# Shaping a minibinder for a DUF7803 protein

The target is a DUF7803 domain-containing protein from Marchantiales, possibly a single domain of it: MDTDAQEQIEEVILTGDDLMMGPPSPLVPPDLAPRILDGMELCSANLRKLFECLHKNDIEPFCQDEILMYRRCSQARDTALRARIYGAEEALGVDLPEDEVRERVVKLQSEATLLERRFVLASGVEGVEGFRQRWSLNGQLHDTKKRIESLERGLASQHEEPAAAIEPPRKRSWYQLCLAHQQQILVFTRLVRLFQFEMKKIQREGEKRA

The starting minibinder has 72 residues: MKFSFEELFEFLKKIFPDDDESKELVELFEKILTDKKKKERVKEFLLYNIRDYLIVKGEFSEKEREIMQSFL

This is the structural model for those sequences.
């Protein structure tokens, strides 16, 4: 039985498709960009080395070190960007008048609604292109919802005692961590889902006896 | 296609920082995009990754926002 370690470790070899199918980097709000980008490592050196390698070679099997280095840098960059974006949105929720914060929340909610519509439309697109669009749109939607949550958290602290404010359910923090892991799991679950699609057909026929 | 490669390249040249590292990156990107021997898959990979870099840049005109949305 070799299903646990060896076949799941196949993702050790990074391809260009793996990088193109990942969630998109966060979109930095223009009004916050100077604060967020100040002193940020944007991985331009790693990207340049990757492009230099791709100038001489094809993606596969070459340039693996360059791909890995850029992927590591860009993942760390995007984690830091998200932390700064959400922190800046929370600071706006603290500092701006309540009516301006609520106006910003409504704008972000409208953006989330548009992304949800595009997500539904992408469900009608077949094949790898449809999967890529859904994966990308899901990442963008998640980011937009997090910005809304950060704004609302800042607003809540603006006019309430911090200890007495509506504390987001701390027990639901592990749920939110599971949701954050869900994007990585969705890539692997896509592969498992194709496999389980065949297994679910078998299990559905078993469930008909219940 | 929503934008031509020429339009995309001119857009990228406008929004990259004006330092020596960014100029080298743009120059290398141009060499790869215009190389007729380079596989289209490599060109697509470069565009996808430069999109990620552009997404984090932050300041966008309405036109720049449209171009970035076309990468999705």
């Amino acid at each position: 039985m070799d299903t646990d370690a060896q076949e799941q470790i196949e993702e050790v070899i990074l391809t260009g498709d793996d990088l193109m199918m990942g969630p998109p980097s966060p979109l930095v709000p223009p009004d916050l960009a100077p604060r967020i980008l100040d002193g940020m490592e944007l991985c331009s050196a790693n990207l340049r080395k990757l492009f230099e390698c791709l100038h001489k070679n094809d993606i596969e099997p070459f340039c693996q070190d360059e791909i890995l280095m850029y992927r590591r840098c860009s993942q760390a960059r995007d984690t830091a960007l998200r932390a700064r974006i959400y922190g800046a949105e929370e600071a706006l929720g603290v500092d701006l008048p309540e009516d301006e914060v609520r106006e910003r929340v409504v704008k972000l909610q409208s953006e989330a609604t548009l992304l949800e519509r595009r997500f539904v439309l992408a469900s009608g697109v077949e094949g790898v292109e449809g999967f890529r669009q859904r994966w990308s749109l899901n990442g963008q939607l998640h980011d937009t919802k997090k910005r809304i949550e950060s704004l609302e958290r800042g607003l809540a602290s603006q006019h309430e005692e911090p200890a007495a404010a509506i504390e987001p359910p701390r027990k639901r923090s592990w749920y939110q961590l599971c949701l954050a892991h869900q994007q990585q799991i969705l890539v692997f679950t896509r592969l498992v889902r194709l496999f389980q699609f065949e297994m679910k057909k078998i299990q559905r026929e078993g469930e008909k006896r219940a | 296609m929503k934008f031509s490669f020429e339009e995309l390249f001119e857009f990228l040249k406008k929004i990259f920082p004006d330092d020596d590292e960014s100029k080298e990156l743009v120059e290398l990107f141009e060499k790869i995009l215009t190389d007729k021997k380079k596989k289209e898959r490599v060109k697509e990979f470069l565009l996808y990754n430069i999109r990620d870099y552009l997404i984090v840049k932050g300041e966008f005109s309405e036109k720049e926002r449209e171009i970035m949305q076309s990468f999705l």

The site is mostly helical. Binder helices 2 and 3 cover a hydrophobic patch around target Leu47, Phe51 and Leu54, and helix 3 also reaches the target loop containing Ser25 and Leu27. Every structure and outcome here is computed rather than measured.

Each design alters the incumbent, the best binder so far. Residues belong to the binder unless marked as the target's.

## The loops and rim

Problem: What does p.Lys38Arg do in the loop before helix 3?

Solution: The modelled interaction gets weaker, so the incumbent stays. Lys38 rests against target His55 and hydrogen-bonds to the backbone of target Leu54 and His55. The arginine design cannot be placed reliably, leaving the cause uncertain.

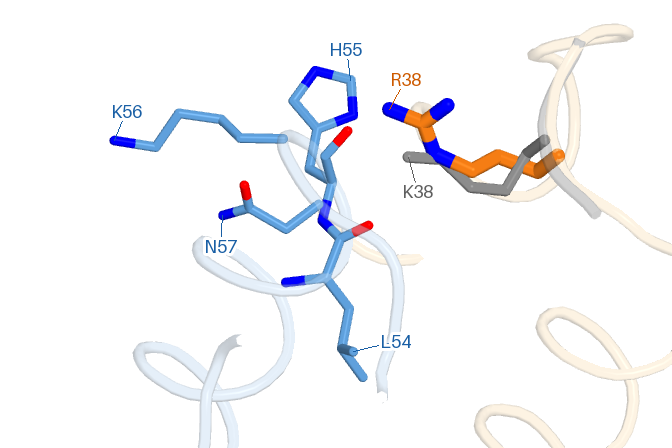
The p.Lys38Arg design is laid onto the earlier pose, with the old side chain gray, the new one orange, and target Leu54, His55, Lys56 and Asn57 blue. Each close-up shows one of several predicted models, with close polar atoms joined by dashes; only those that persist from model to model count as bonds in the text.

Problem: How does p.Ile55Ser, late in helix 3, fare?

Solution: It is favored by the calculation and carried forward. Isoleucine leans on target Leu27, whereas serine only grazes target Pro26, Leu27 and Val28. A small polar residue may fit more easily beside this loop.

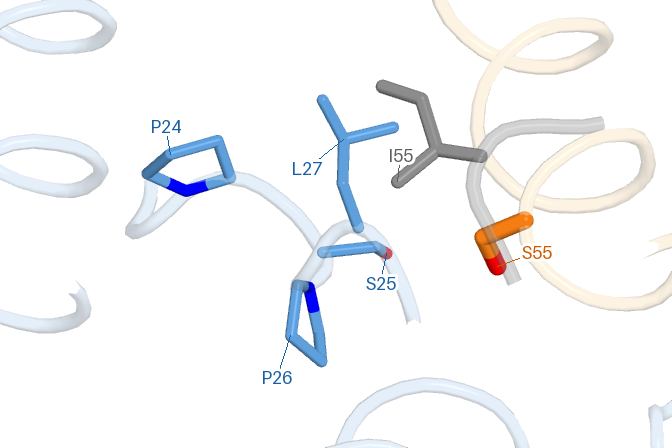
The p.Ile55Ser substitution is shown beside target Pro24, Ser25, Pro26 and Leu27.

Problem: What follows from p.Phe60Leu, in the loop after helix 3?

Solution: The prediction is essentially unchanged, and Phe60 stays. Either side chain merely brushes target Pro30, and a new contact between Val42 and target Asp58 brings no evident benefit.

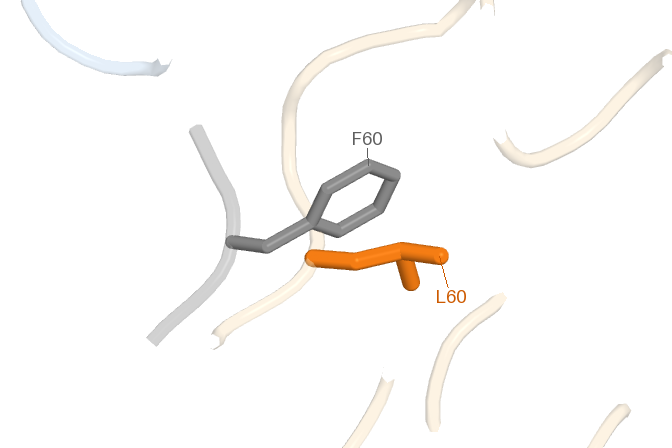
The p.Phe60Leu substitution is shown with no target residue near enough to draw.

Problem: What is the effect of p.Glu24Tyr in helix 2?

Solution: The modelled interaction holds about level, so the incumbent remains. Glutamate hardly reaches target Arg48, while tyrosine lies against target Arg48 and Glu52 and hydrogen-bonds to the latter. Added contacts need not improve a design.

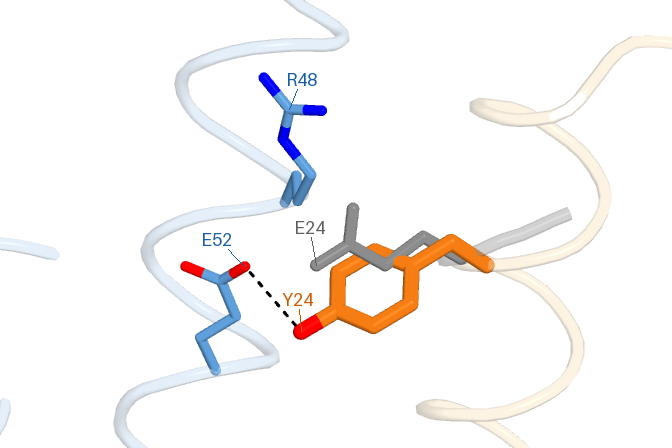
The p.Glu24Tyr substitution appears near target Arg48 and Glu52, with the old binder laid onto the new pose.

## The middle of helix 3

Problem: How does shortening an acidic side chain with p.Glu44Asp turn out?

Solution: The modelled interaction gets stronger, and Asp44 is kept. Glutamate forms a salt bridge with target Arg132, but aspartate only skims that residue and target Meto20's side of the site. The contacts do not explain the gain.

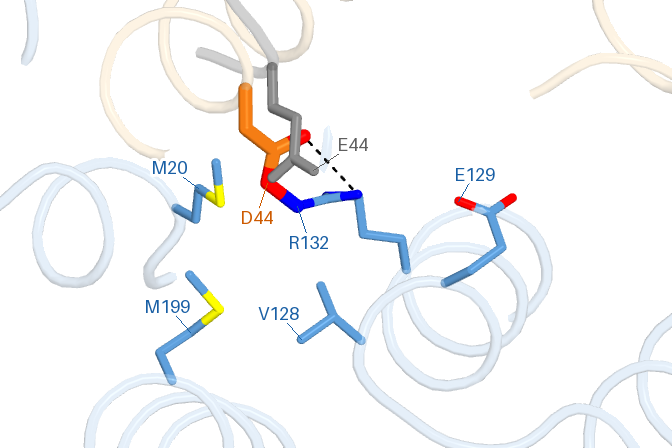
The p.Glu44Asp substitution is drawn with target residues including Met20, Glu129 and Arg132.

Problem: One turn along, what does p.Tyr48Ile do?

Solution: The calculation disfavors it, and Tyr48 stays. Both residues contact target Met20, and isoleucine also meets target Arg132. The broad ring may cover methionine better, or the β-branched isoleucine may suit the helix less well.

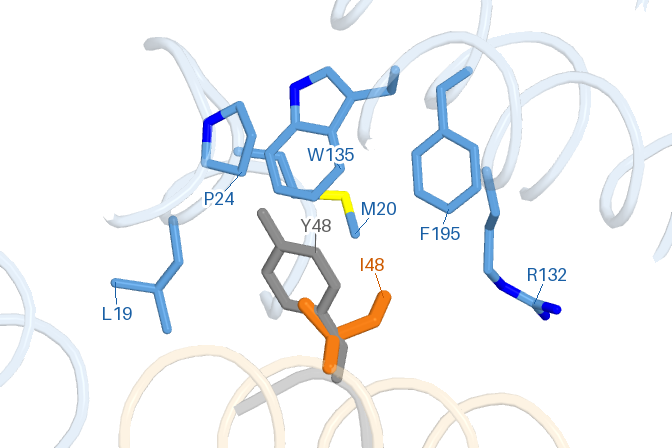
The p.Tyr48Ile substitution sits among target residues including Leu19, Met20 and Arg132.

Problem: What happens when p.Leu46Ala trims a hydrophobic side chain?

Solution: This design is favored by the calculation and becomes the incumbent. Leucine touches target Phe51 and Leu54, and alanine retains only the former. Phe45 trades target Gly16 for target Ile67, Asp52 loses its packing against target Ser25, and Arg51 meets target Arg132 despite their like charges. Less bulk may let the helix settle differently.

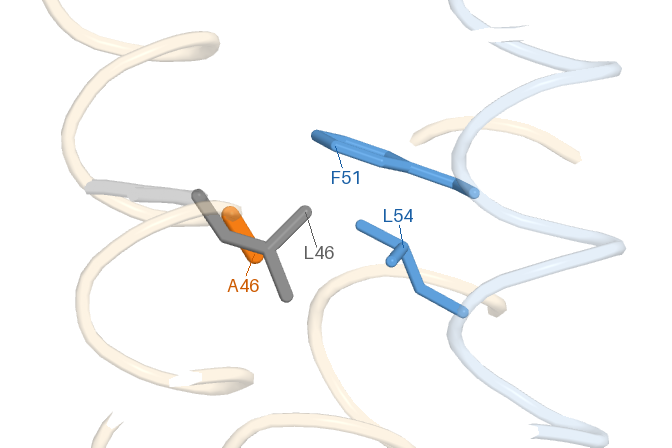
The p.Leu46Ala substitution is shown with target Phe51 and Leu54.

Problem: How do p.Phe45Met, p.Ala46Gln and p.Arg51Trp fare together?

Solution: The modelled interaction gets far weaker, and none is kept. Phe45 nestles among target Leu19, Leu50, Leu54, Ile59 and Ile67, whereas methionine lies against target Gly16 and Asp17. Gln46 brings a polar amide to target Phe51 and Leu54, Trp51 gives up target Arg132, and Lys39 loses its salt bridge to target Asp58. Vacating the hydrophobic pocket is a plausible cost, although no substitution is tested alone.

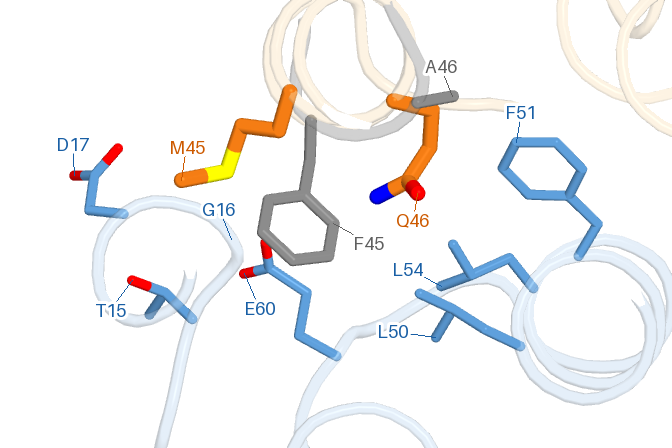
The p.Phe45Met and p.Ala46Gln substitutions appear with target residues including Gly16, Asp17, Phe51 and Leu54.

## The charged flanks

Problem: In the loop after helix 3, what comes of p.Glu59Asp?

Solution: The calculation favors it, and Asp59 joins the incumbent. Glutamate rests on target Ala33, while the shorter aspartate keeps the charge and scarcely reaches target Leu37. These contacts offer no clear reason for the improvement.

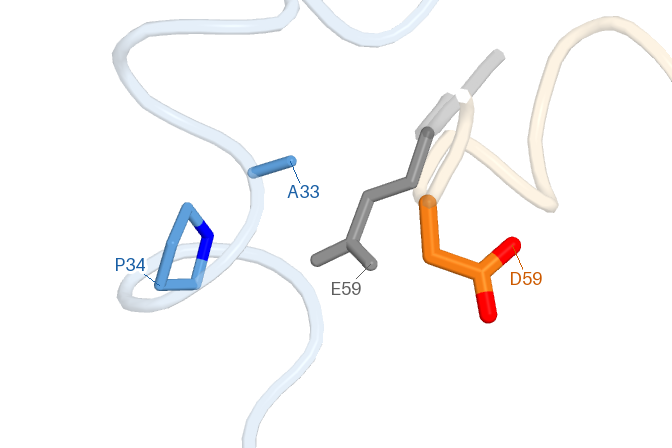
The p.Glu59Asp substitution is shown near target Ala33 and Pro34.

Problem: What does removing a charge from helix 4 with p.Glu62Gln do?

Solution: It weakens the modelled interaction and is dropped. Neither residue contacts the target consistently. Elsewhere, Leu28 loses target His55, while Glu21 and Ser55 gain hydrogen bonds to target Ser44 and the target Pro26 backbone, respectively. The effect is probably indirect.

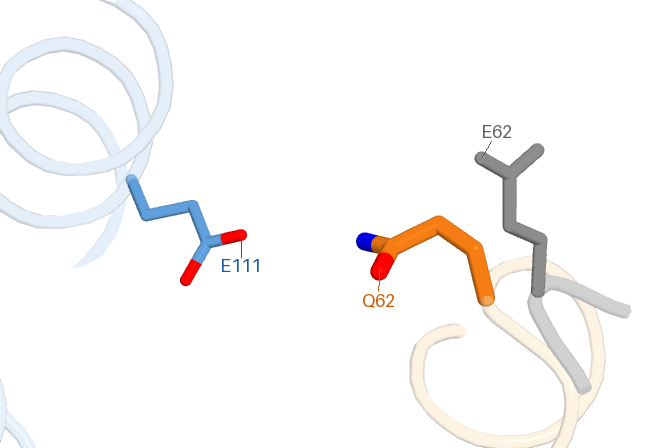
The p.Glu62Gln substitution appears with target Glu111, the old binder laid onto the new pose.

Problem: What results from combining p.Arg41Lys and p.Arg51Ala in helix 3 with p.Leu72Asn at the C-terminus?

Solution: The set is strongly disfavored by the calculation, so the incumbent stands. The salt bridge from position 41 moves from target Asp17 to target Glu60. Position 51 stops touching target Arg132, and position 72 loses its backbone hydrogen bond to that residue. The whole pose also shifts, and the blame cannot be assigned to any one change.

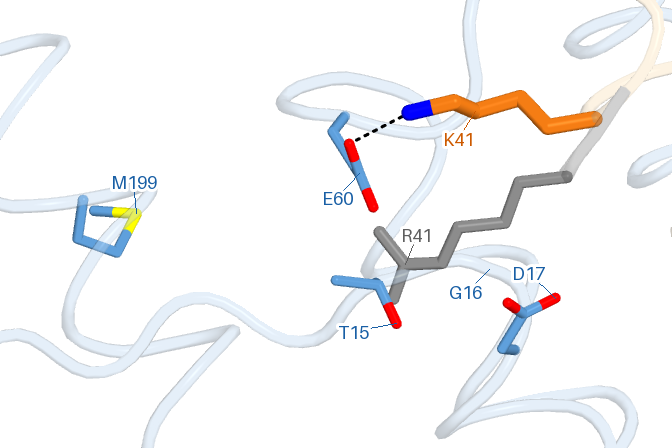
The p.Arg41Lys substitution is drawn with target residues including Asp17 and Glu60.

## The hydrophobic face and its neighbors

Problem: How does p.Tyr53Arg in helix 3 compare with the incumbent?

Solution: Its modelled interaction is weaker, and Tyr53 remains. Tyrosine lies across target Leu42, Ser44 and Leu47. Arginine still reaches both leucines and hydrogen-bonds to the serine, but an aromatic ring probably suits this largely nonpolar surface better than a charge does.

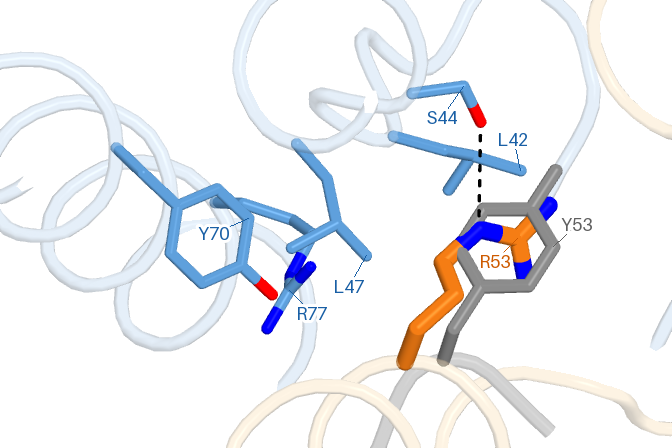
The p.Tyr53Arg substitution is shown with target residues including Leu42, Ser44 and Leu47.

Problem: What happens when p.Ala46Gly trims position 46 further?

Solution: The modelled interaction becomes much weaker, so alanine stays. Contact with target Phe51 nearly vanishes, Asn49 loses target Leu47, and Leu72 loses its hydrogen bond to target Arg132. Since alanine also outperforms leucine, this position seems to need a small residue that supports a helix, which flexible glycine does poorly.

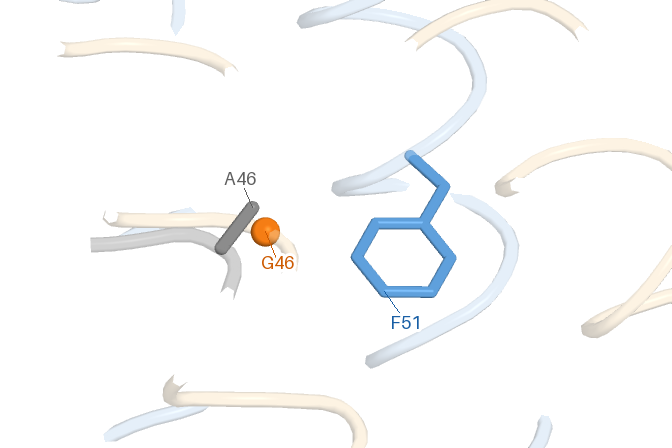
The p.Ala46Gly substitution appears beside target Phe51.

Problem: What is the joint effect of p.Leu25Val in helix 2, p.Phe45Leu in helix 3 and the terminal p.Leu72Met?

Solution: The calculation disfavors this design, and it is set aside. Val25 preserves contact with target Leu47, Arg48 and Phe51. Leu45 holds target Leu54 and Ile67 but loses target Gly16, Leu19 and Leu50, while Met72 lacks the backbone bond to target Arg132. An underfilled pocket at position 45 may contribute, though that change is not isolated.

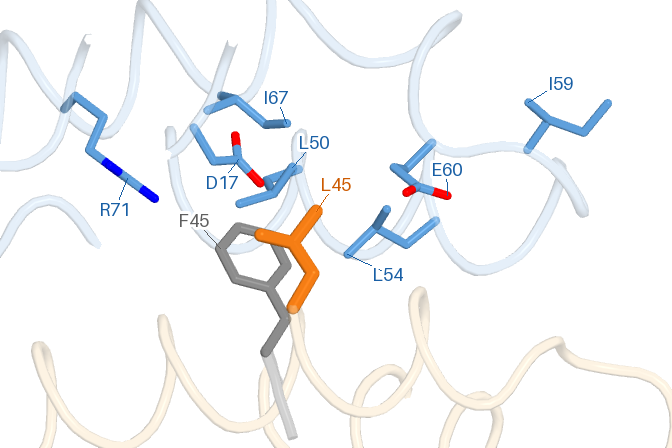
The p.Phe45Leu substitution sits among target residues including Leu50, Leu54 and Ile67.

Problem: How do p.Asn49Leu and p.Asp52Asn in helix 3 fare alongside p.Gln69Glu in helix 4?

Solution: Together they strengthen the modelled interaction, and all are carried forward. Leu49 keeps asparagine's contacts with target Leu47, Phe51 and Tyr70 and adds target Leu50. Asn52 preserves the hydrogen bond to the target Ser25 backbone, and Glu69 settles onto target Leu27, which glutamine only grazes. Elsewhere, Phe45 gains target Met20, Arg65 gains target Leu27, and Ala46 leaves target Phe51. Leucine plausibly matches its greasy surroundings better, but the credit belongs to the set.

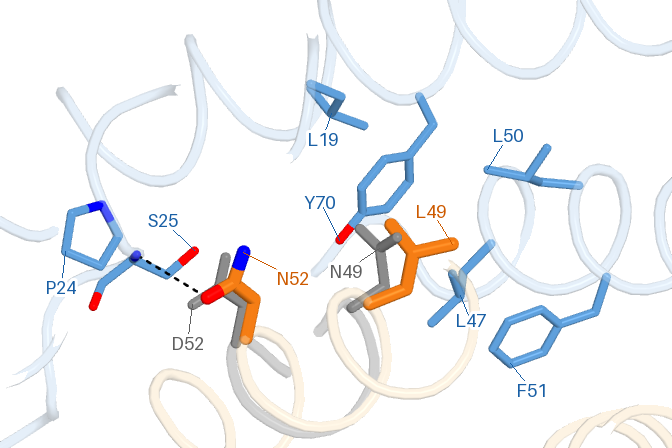
The p.Asn49Leu and p.Asp52Asn substitutions appear with target residues including Ser25, Leu47, Leu50, Phe51 and Tyr70.

Problem: At the end of helix 3, what does p.Lys57Asn do?

Solution: It is disfavored by the calculation, leaving Lys57 in place. Lysine lightly brushes target Leu37 and Leu42. Asparagine sits more closely against the latter, but Leu28 loses target His55. That distant loss, or asparagine's lower helix propensity, may outweigh the local gain.

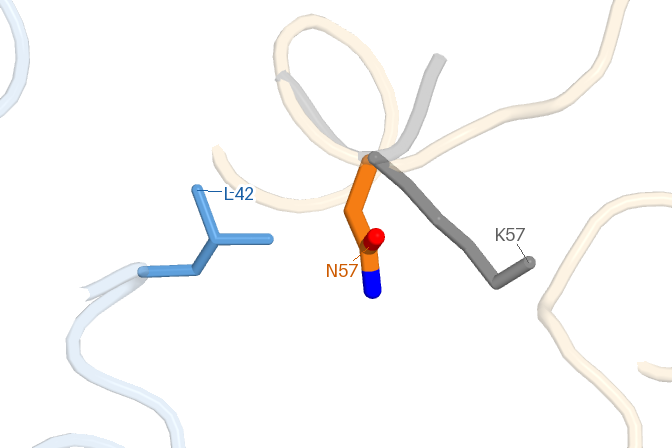
The p.Lys57Asn substitution is shown beside target Leu42.

Problem: How does p.Arg65Ile in helix 4 turn out?

Solution: The modelled interaction weakens, and the incumbent is retained. Arginine lies along target Leu27 and Pro30 and hydrogen-bonds to the target Val28 backbone. Isoleucine keeps only the proline contact, suggesting that reach and a hydrogen-bond donor matter here.

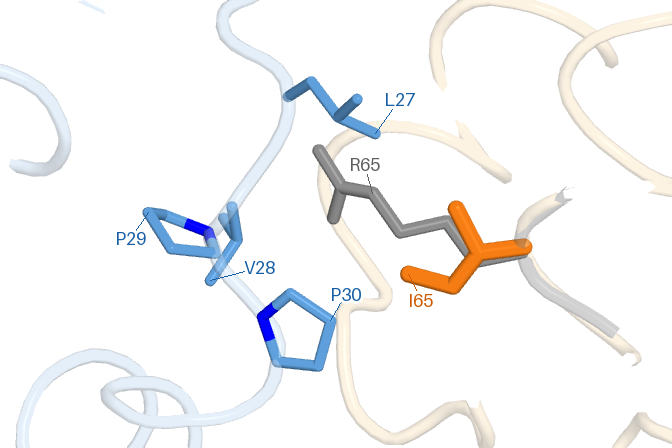
The p.Arg65Ile substitution is drawn with target Leu27, Val28, Pro29 and Pro30.

## The whole interface

The best design carries p.Glu44Asp, p.Leu46Ala, p.Asn49Leu, p.Asp52Asn, p.Ile55Ser, p.Glu59Asp and p.Gln69Glu, and the calculation favors it over the start by a large margin.

Its sequence is: MKFSFEELFEFLKKIFPDDDESKELVELFEKILTDKKKKERVKDFALYLIRNYLSVKGDFSEKEREIMESFL

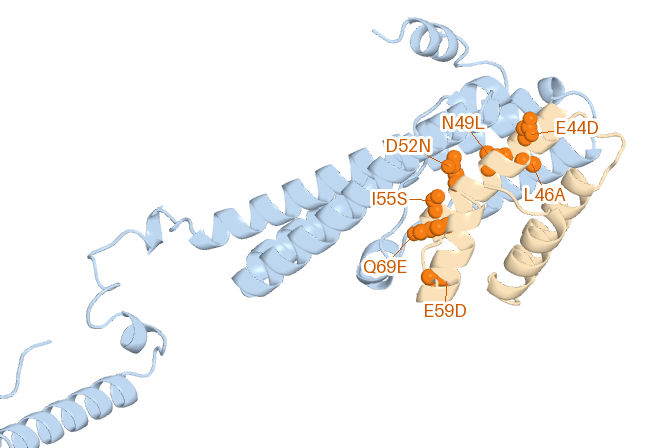
The final complex shows the target in pale blue and the binder in pale orange, with side chains that differ from the start as orange spheres.

The predictions favor a hydrophobic center. Leu25, Leu28, Phe29, Ile32, Leu49 and Ile50 surround target Phe51, while Phe45 fills the pocket lined by target Leu19, Leu50, Leu54 and Ile67. Tyrosine is preferred at positions 48 and 53, and small, helix-forming alanine at 46. The evidence for Phe45 and Leu49 comes only from combined substitutions.

Around that center, the predictions favor Lys38 and Arg65, long donors that reach the target backbone, and small Ser55 beside the target loop. Arg41 pairs with target Asp17, and the Leu72 backbone bonds to target Arg132. Asp44, Lys57, Asp59 and Glu62 are also preferred, for less clear reasons.

The calculations argue against glycine or bulk at position 46, replacing the aromatic rings of helix 3, and removing the donor at 65. They also show that extra contacts at the rim do not reliably strengthen predicted binding.